The target was a HIT family protein from Methanomicrobiales: MTELTCPFCFPDKNDIIFQNSLWYARWDAFPATPGHLLVIPFRHCPDIFSTTPEEQAALPEMLFSTRALLEERFTPAGYNIVINTGAAADQRVMHCHVHLIPRYNEESKNPPGGIRGFVMERP

The starting design was a minibinder of 81 residues: MRVQRMDVPDLPVVVEVDEEENSAKVRIESEDGKVKAEGTAEFKDDGYAIARLEADGRKYAVVVRKLAPMPVLVNEDVDFQ

Here is the predicted structure of the unmutated complex.
């Protein structure tokens, strides 16, 4: 994938939610949950193992700061932090990106006795 | 006193952390060093300070943690989902 066709190399300024000098965050286009963010280095590199020491040092602050604002806006019960590395691990865009996925309790996301207990879904 | 600096395309950010005052002084500069916006924010119990600034007609938040190597810039004009 060349940098010109990479969906992460040239972000629209209006899609950048969070950034520091080396990383930016944007909403995932196909979010797993409300507030699902991608944290992406500005430099085109294929995966987390190809990042520079400076990029590696700058990543935790992105995660901590983005979480702080997601707590305020969404009040999630927890998070997955996922880095798919390589096609065998379901990496689909070969520009390093870190998933930050908020997770919610069934009571806050699905009321008690709600969707999971809805037997009418069975034909 | 600790200084954090972050180069954002077209929006350099400088943070001066004052541990005695438990606060962060934040400015957004132009590339020639002029101040576009500045403000101060106190650190809360979670260790973060958030300064809300406006530069070039856009609203930003600068999120600061005392011991971080650099701050995080938030574009508050973008909708949160």
């Amino acid at each position: 994938m060349t940098e010109l066709t990479c969906p992460f190399c040239f972000p629209d300024k209006n899609d950048i939610i969070f950034q520091n000098s080396l990383w930016y965050a944007r909403w995932d286009a196909f979010p797993a949950t409300p507030g699902h963010l991608l944290v992406i280095p500005f430099r085109h590199c294929p995966d987390i193992f190809s990042t520079t020491p400076e990029e590696q040092a700058a990543l935790p602050e992105m995660l901590f700061s983005t979480r702080a604002l997601l707590e305020e806006r969404f009040t999630p019960a927890g998070y997955n932090i996922v880095i798919n590395t390589g096609a065998a691990a379901d990496q689909r865009v070969m520009h390093c990106h870190v998933h930050l996925i908020p997770r919610y309790n069934e009571e806050s996301k699905n009321p008690p006795g709600g969707i999971r207990g809805f037997v009418m879904e069975r034909p | 006193m600790r200084v954090q600096r972050m180069d954002v395309p077209d929006l350099p950010v400088v943070v001066e952390v004052d541990e005695e005052e438990n606060s962060a002084k934040v400015r957004i500069e132009s590339e020639d060093g002029k101040v576009k916006a500045e403000g101060t924010a106190e650190f809360k119990d979670d260790g973060y300070a958030i300064a809300r600034l406006e530069a070039d007609g856009r609203k930003y938040a600068v999120v600061v943690r005392k011991l971080a190597p650099m701050p995080v810039l938030v574009n508050e004009d973008v909708d949160f989902q």

The structures and binding effects described here may be plausible, but all were computed rather than measured.

The first candidate changed the binder by P9→F + V17→I + M70→E, and it underperformed the starting design in silico. It put an aromatic ring and an acid into loops and enlarged a side chain on strand 2. Neither design could be placed reliably on the target, so no contacts explained the loss. The start remained the parent, the design on which further changes were made.

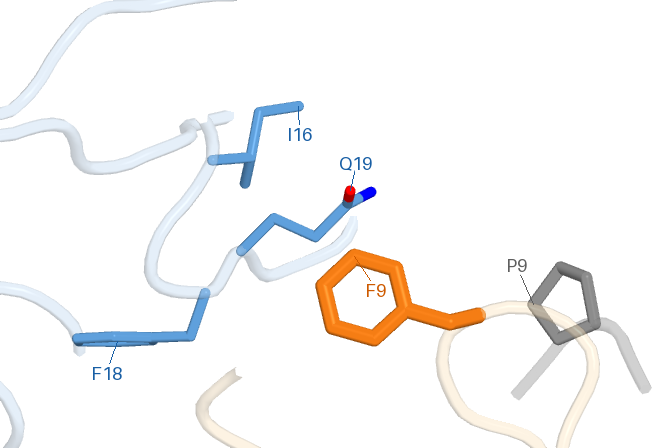
P9→F near target I16, F18 and Q19, with the old binder overlaid on the new pose, the old side chain gray, the new one orange and target residues blue. The close-ups each come from a single predicted structure, whose polar contacts are dashed; only those that persist from model to model count as bonds in the text.

With D7→L + Y48→W + L73→Y, predicted binding was reduced. A hydrophobic loop residue and bigger aromatics on strands 5 and 7 left the binding mode unresolved.

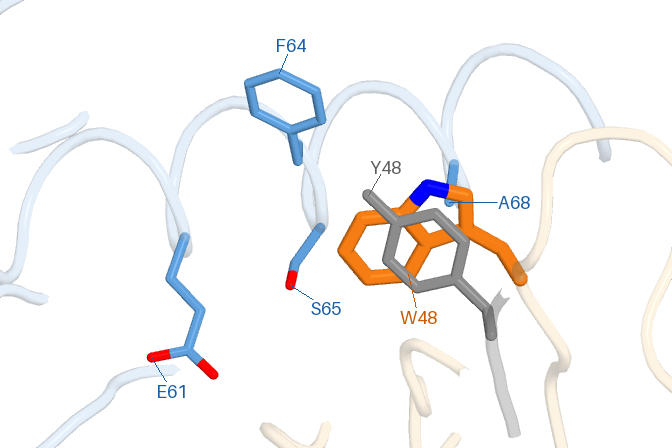
Y48→W beside target E61, F64, S65 and A68.

Y48→Q + I50→Q was computed to be unfavorable. Two largely hydrophobic side chains on one face of strand 5 became polar amides, and again no dependable interface emerged.

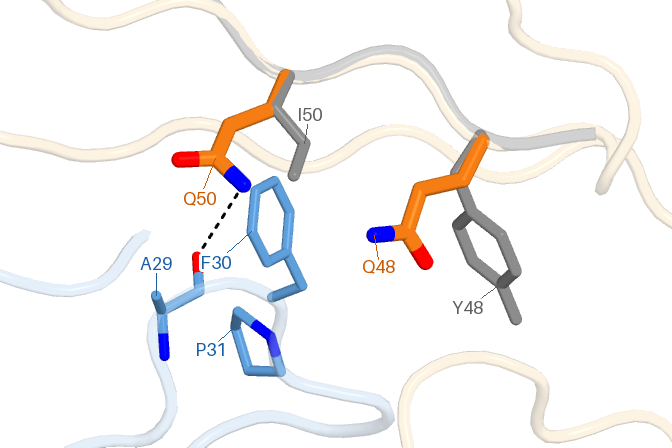
Y48→Q + I50→Q, overlaid in the new pose, with target A29, F30 and P31.

Next came R65→N + L73→W + F80→D, with lower predicted affinity. Strand 6 lost a positive charge and the tail gained a negative one, while the binder's placement stayed uncertain.

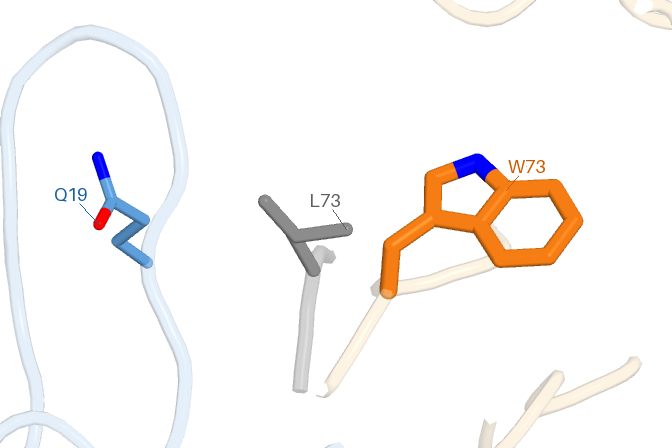
L73→W next to target Q19.

D7→A + R65→L also underperformed in silico. Trading two charged side chains for nonpolar ones did not settle the binder on a site.

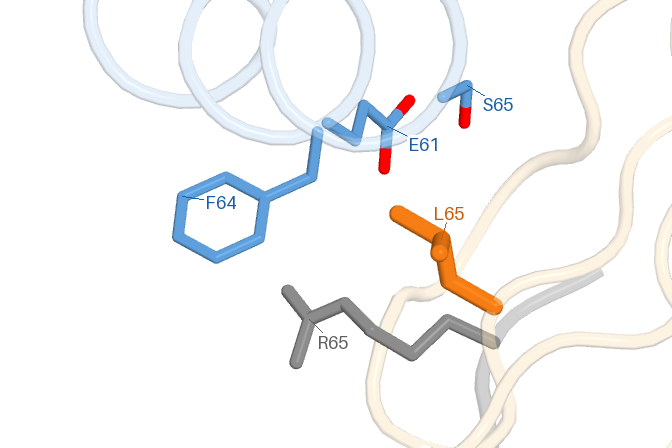
R65→L with target E61, F64 and S65.

A68→G + L73→M + V74→A + F80→L reduced predicted binding. These changes mostly trimmed side chains in and around strand 7, but there was no trustworthy complex to interpret.

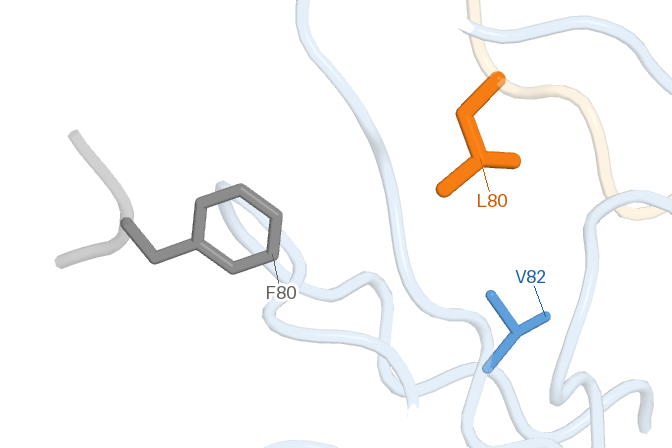
F80→L, overlaid in the new pose, near target V82.

For R58→K + V74→P + F80→V, predicted affinity was lower. Proline generally suits a strand poorly, though the unresolved interface left the cause open. The start was still the parent.

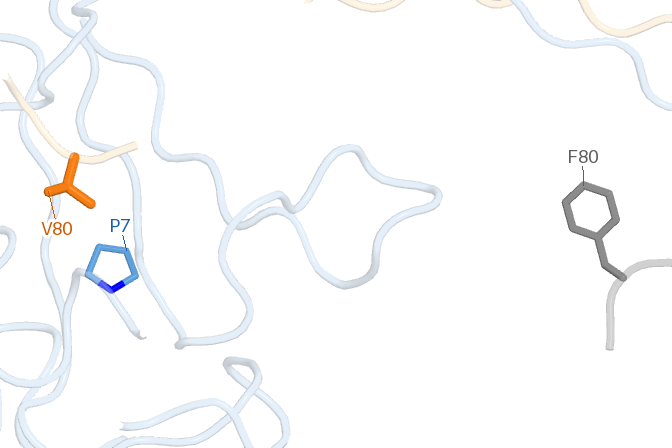
F80→V, overlaid in the new pose, near target P7.

D7→H + Y48→I outperformed the start in silico by a wide margin and became the parent. The binder now had a defined position, with its I48 on strand 5 resting against A68 of a target helix and its H7 grazing target S21. A compact hydrophobic side chain may have fitted against that alanine better than bulky tyrosine and tryptophan or polar glutamine, although neither change was tested alone.

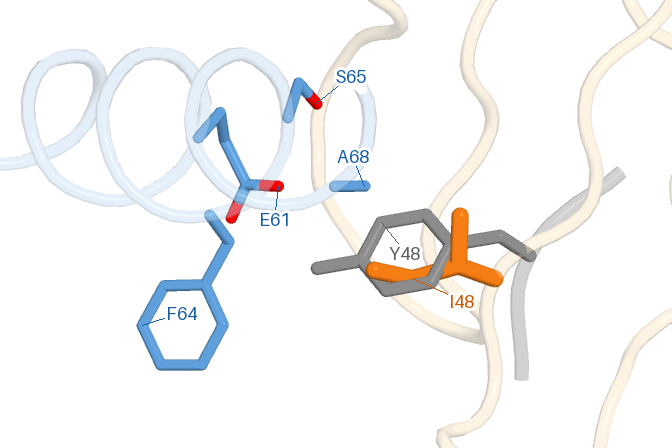
Y48→I beside target E61, F64, S65 and A68.

V8→A + P69→L + M70→E improved predicted binding, and all three changes were carried forward. Binder positions 8 and 69 loosened their contacts with target Q19 and E61, respectively, while binder M6 picked up Q19. Binder M70 had lain against target N20 and A58; the glutamate kept N20 and hydrogen-bonded to both the side chain and backbone of target S21. That polar loop plausibly preferred a good hydrogen-bond acceptor to methionine.

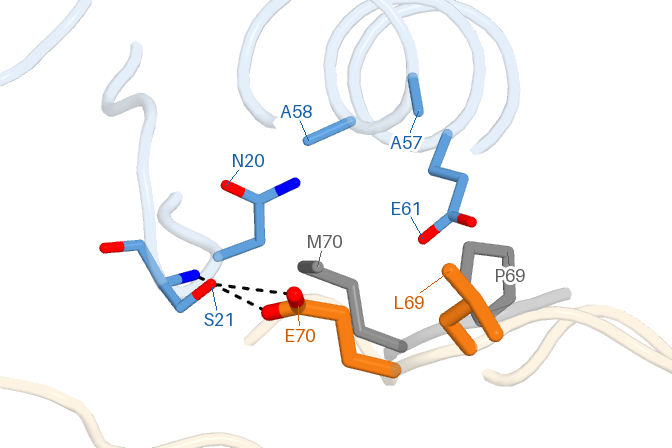
M70→E + P69→L among target N20, S21, A57, A58 and E61.

The reversions H7→D + A8→V + E70→M were computed to be strongly unfavorable. Binder V8 regained its packing against target Q19, but methionine gave up the hydrogen bonds to target S21, and binder M6, P9 and D10 lost contacts with target Q19, F42 and I16. The complex stayed defined with aspartate at binder position 7, so histidine was apparently not essential for placement.

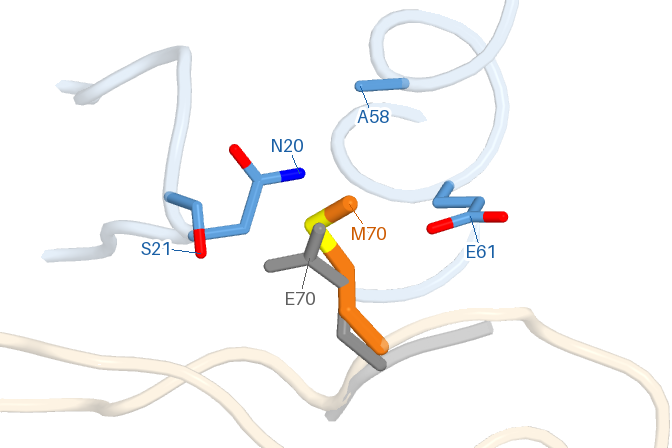
E70→M with target N20, S21, A58 and E61.

Predicted affinity was far lower for R52→K + R65→K + L73→V + V78→I. In the parent, binder R52 formed a salt bridge with target E72, R65 lay against target F64, L73 paired its backbone with target Q19, and V78 touched target I17. Each change conserved charge or hydrophobicity, yet together they left no reliable interface, suggesting that shape and reach mattered too.

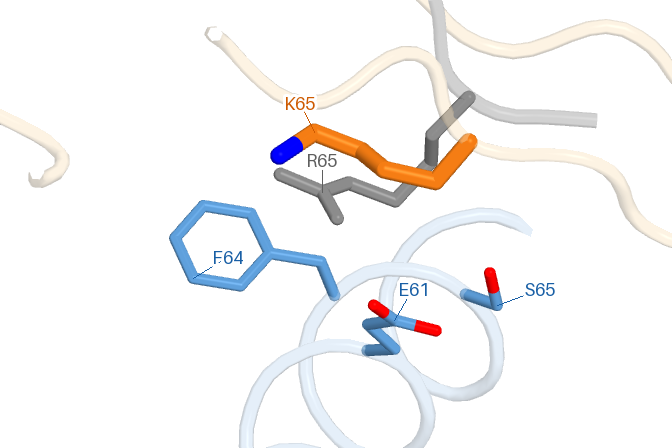
R65→K, overlaid on the parent's pose, with target E61, F64 and S65.

P9→F + V74→A underperformed badly in silico. Binder position 9 left target F42 for I16 and Q19, and its neighbors rearranged: binder D10 traded packing against target I16 for a salt bridge with target K13, and binder M6 lost target Q19 and S21. Alanine at binder position 74 still reached target F18, so the disturbed loop seemed the likelier cause.

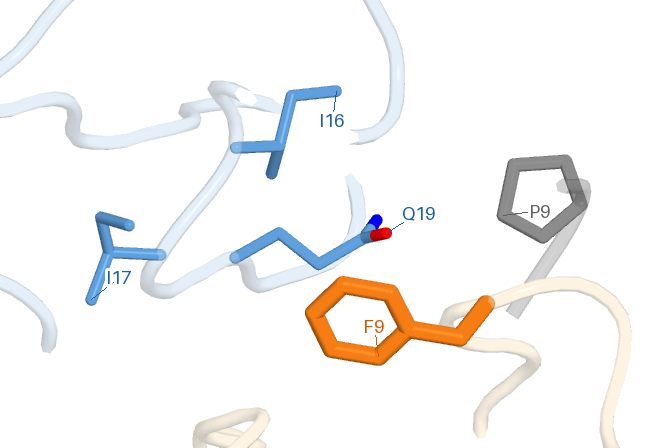
P9→F, overlaid in the new pose, with target I16, I17 and Q19.

With P9→F + F80→L, predicted binding was greatly reduced. The parent's P9 had touched target F42, and its F80 had nestled among target F18, W27 and R73. With both replaced, the binder could no longer be positioned with confidence.

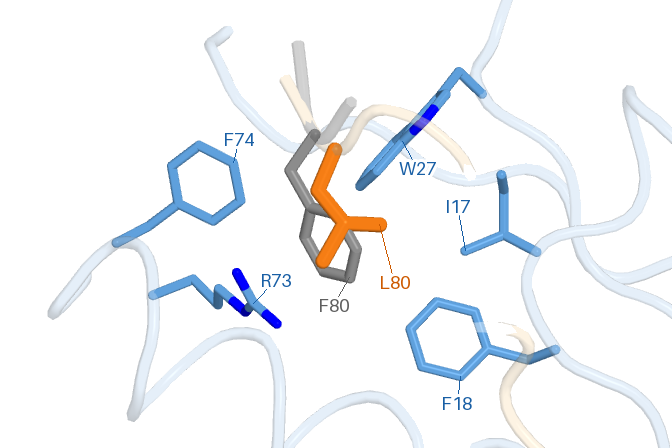
F80→L among target I17, F18, W27, R73 and F74.

L69→Y + V72→N + N75→F gave much lower predicted affinity. Binder L69 had only brushed target E61, but V72 had sat against target F18, M62 and S65, and N75 had paired its backbone with target I17. The candidate had no clear binding mode. Putting a polar amide into valine's largely hydrophobic niche was one plausible reason.

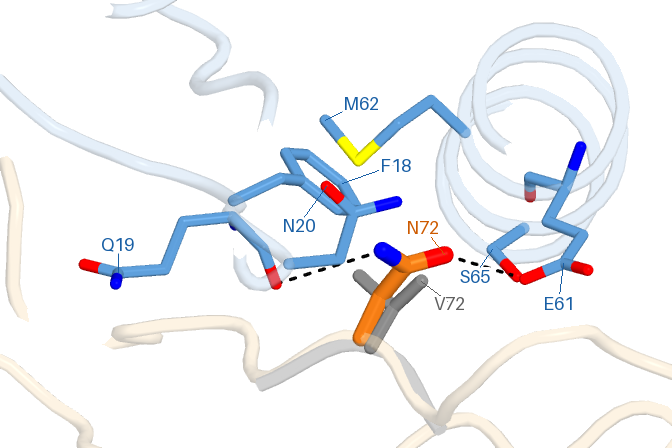
V72→N with target F18, Q19, M62 and S65.

R58→T + L73→V + F80→L + Q81→M was computed to be highly unfavorable. Valine preserved the backbone bond to target Q19, and methionine settled against target W27. However, threonine lost a faint contact with target N14, and leucine found no steady partner to replace target F18, W27 and R73. The loss of that tail anchor may have outweighed the gains.

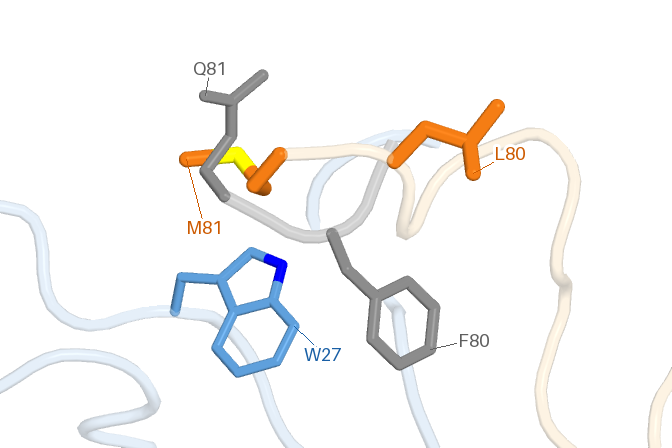
F80→L + Q81→M, overlaid in the new pose, beside target W27.

M6→F + A68→G + E70→P sharply reduced predicted binding. In the parent, binder M6 lay along target Q19, N20 and S21, and binder E70 hydrogen-bonded to that serine. Proline had no side-chain group to make those bonds, and a rigid ring may have fitted less easily than methionine, but the new complex was too uncertain to tell.

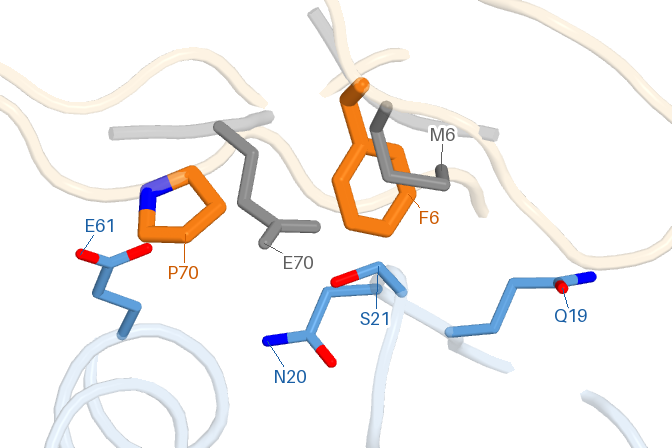
E70→P + M6→F, overlaid on the parent's pose, with target Q19, N20, S21 and E61.

A68→G + V74→A + V78→P + F80→L outperformed the parent in silico and replaced it. Binder G68 still skimmed target E61, and A74 still met target F18, but the tail rearranged. Its position 78 released target I17, L80 packed against target N14 with a backbone hydrogen bond to target W27, and Q81 hydrogen-bonded to target R73. Elsewhere, binder H7 gained a backbone bond to target S21 and binder L69 closed against target E61, while binder M6, P9 and D10 shed some packing.

Three of these changes had appeared in losing candidates, and only V78→P was new. Proline may have redirected the tail so that leucine found a place, but no candidate isolated its effect.

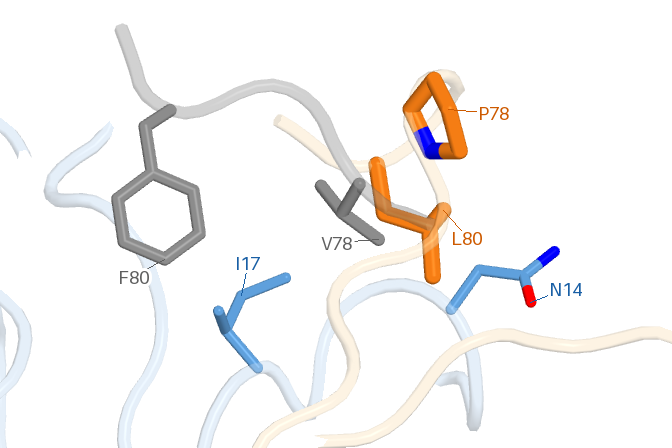
F80→L + V78→P, overlaid in the new pose, with target N14 and I17.

For R65→L + E70→N + Q81→Y, predicted affinity was lower. Leucine kept contact with target F64 but lost the salt bridge that this parent's R65 made with target E61. Asparagine hydrogen-bonded to target E61 instead of N20 and S21, and binder L69 lost its packing on that glutamate. Tyrosine added contacts with target I17 and F18, apparently too little to repay the lost polar interactions.

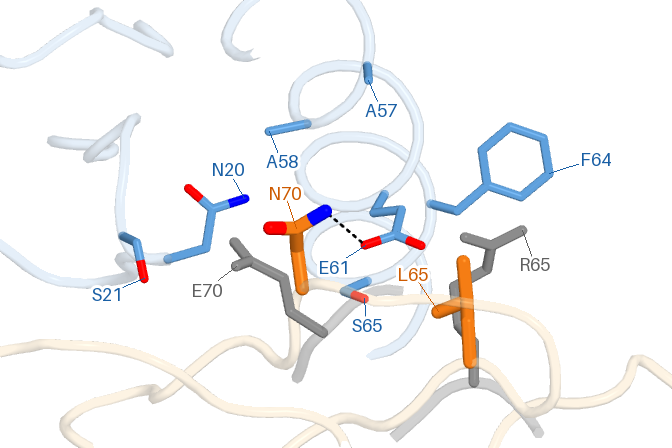
E70→N + R65→L among target N20, S21, A58, E61 and F64.

H7→T + I48→S + L73→M heavily underperformed in silico. The parent's contacts at these positions were with target S21, A68 and Q19, respectively, and the candidate had no dependable placement. Because binder positions 7 and 73 had hydrogen-bonded through their backbones, the loss of hydrophobic packing at 48 was a reasonable, though unproven, suspect.

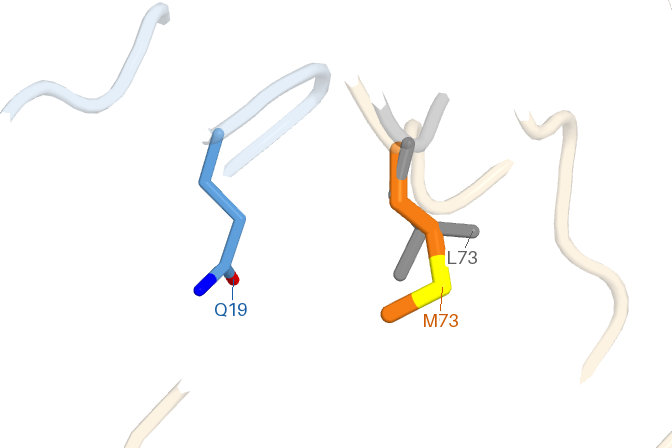
L73→M next to target Q19.

The best design overall therefore carried D7→H + V8→A + Y48→I + A68→G + P69→L + M70→E + V74→A + V78→P + F80→L. It had a confidently modelled interface and far higher predicted affinity than the start.

Its sequence was: MRVQRMHAPDLPVVVEVDEEENSAKVRIESEDGKVKAEGTAEFKDDGIAIARLEADGRKYAVVVRKLGLEPVLANEDPDLQ

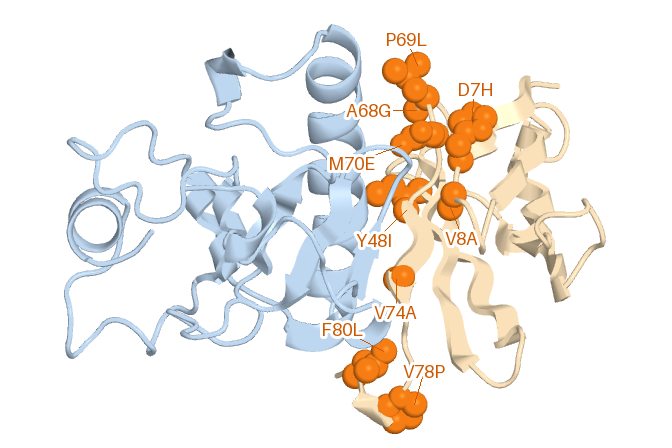
The whole final complex, with the target pale blue, the binder pale orange and side chains that differ from the start as orange spheres.

For this target, the predictions favored a binder that paired with a strand and covered the neighboring helix. Binder L73 and N75 made backbone bonds to target Q19 and I17, while the small hydrophobic V72 and A74 met target M62, S65 and F18. Compact nonpolar side chains at binder positions 48, 50, 61 and 63 covered target S65, A68 and L69.

Around that core, they favored matched polar partners: arginines at binder positions 52 and 65 for target E72 and E61, and glutamate at 70 for target N20 and S21, with binder M6 and H7 alongside. In the binder's tail, leucine at 80 was favored only in the combination that included proline at 78.

The predictions went against candidates with an aromatic or polar residue at binder position 48, phenylalanine at 9, asparagine at 72, or replacements for R65, E70 or L73. Those changes always came with others, so each was grounds for caution rather than a rule.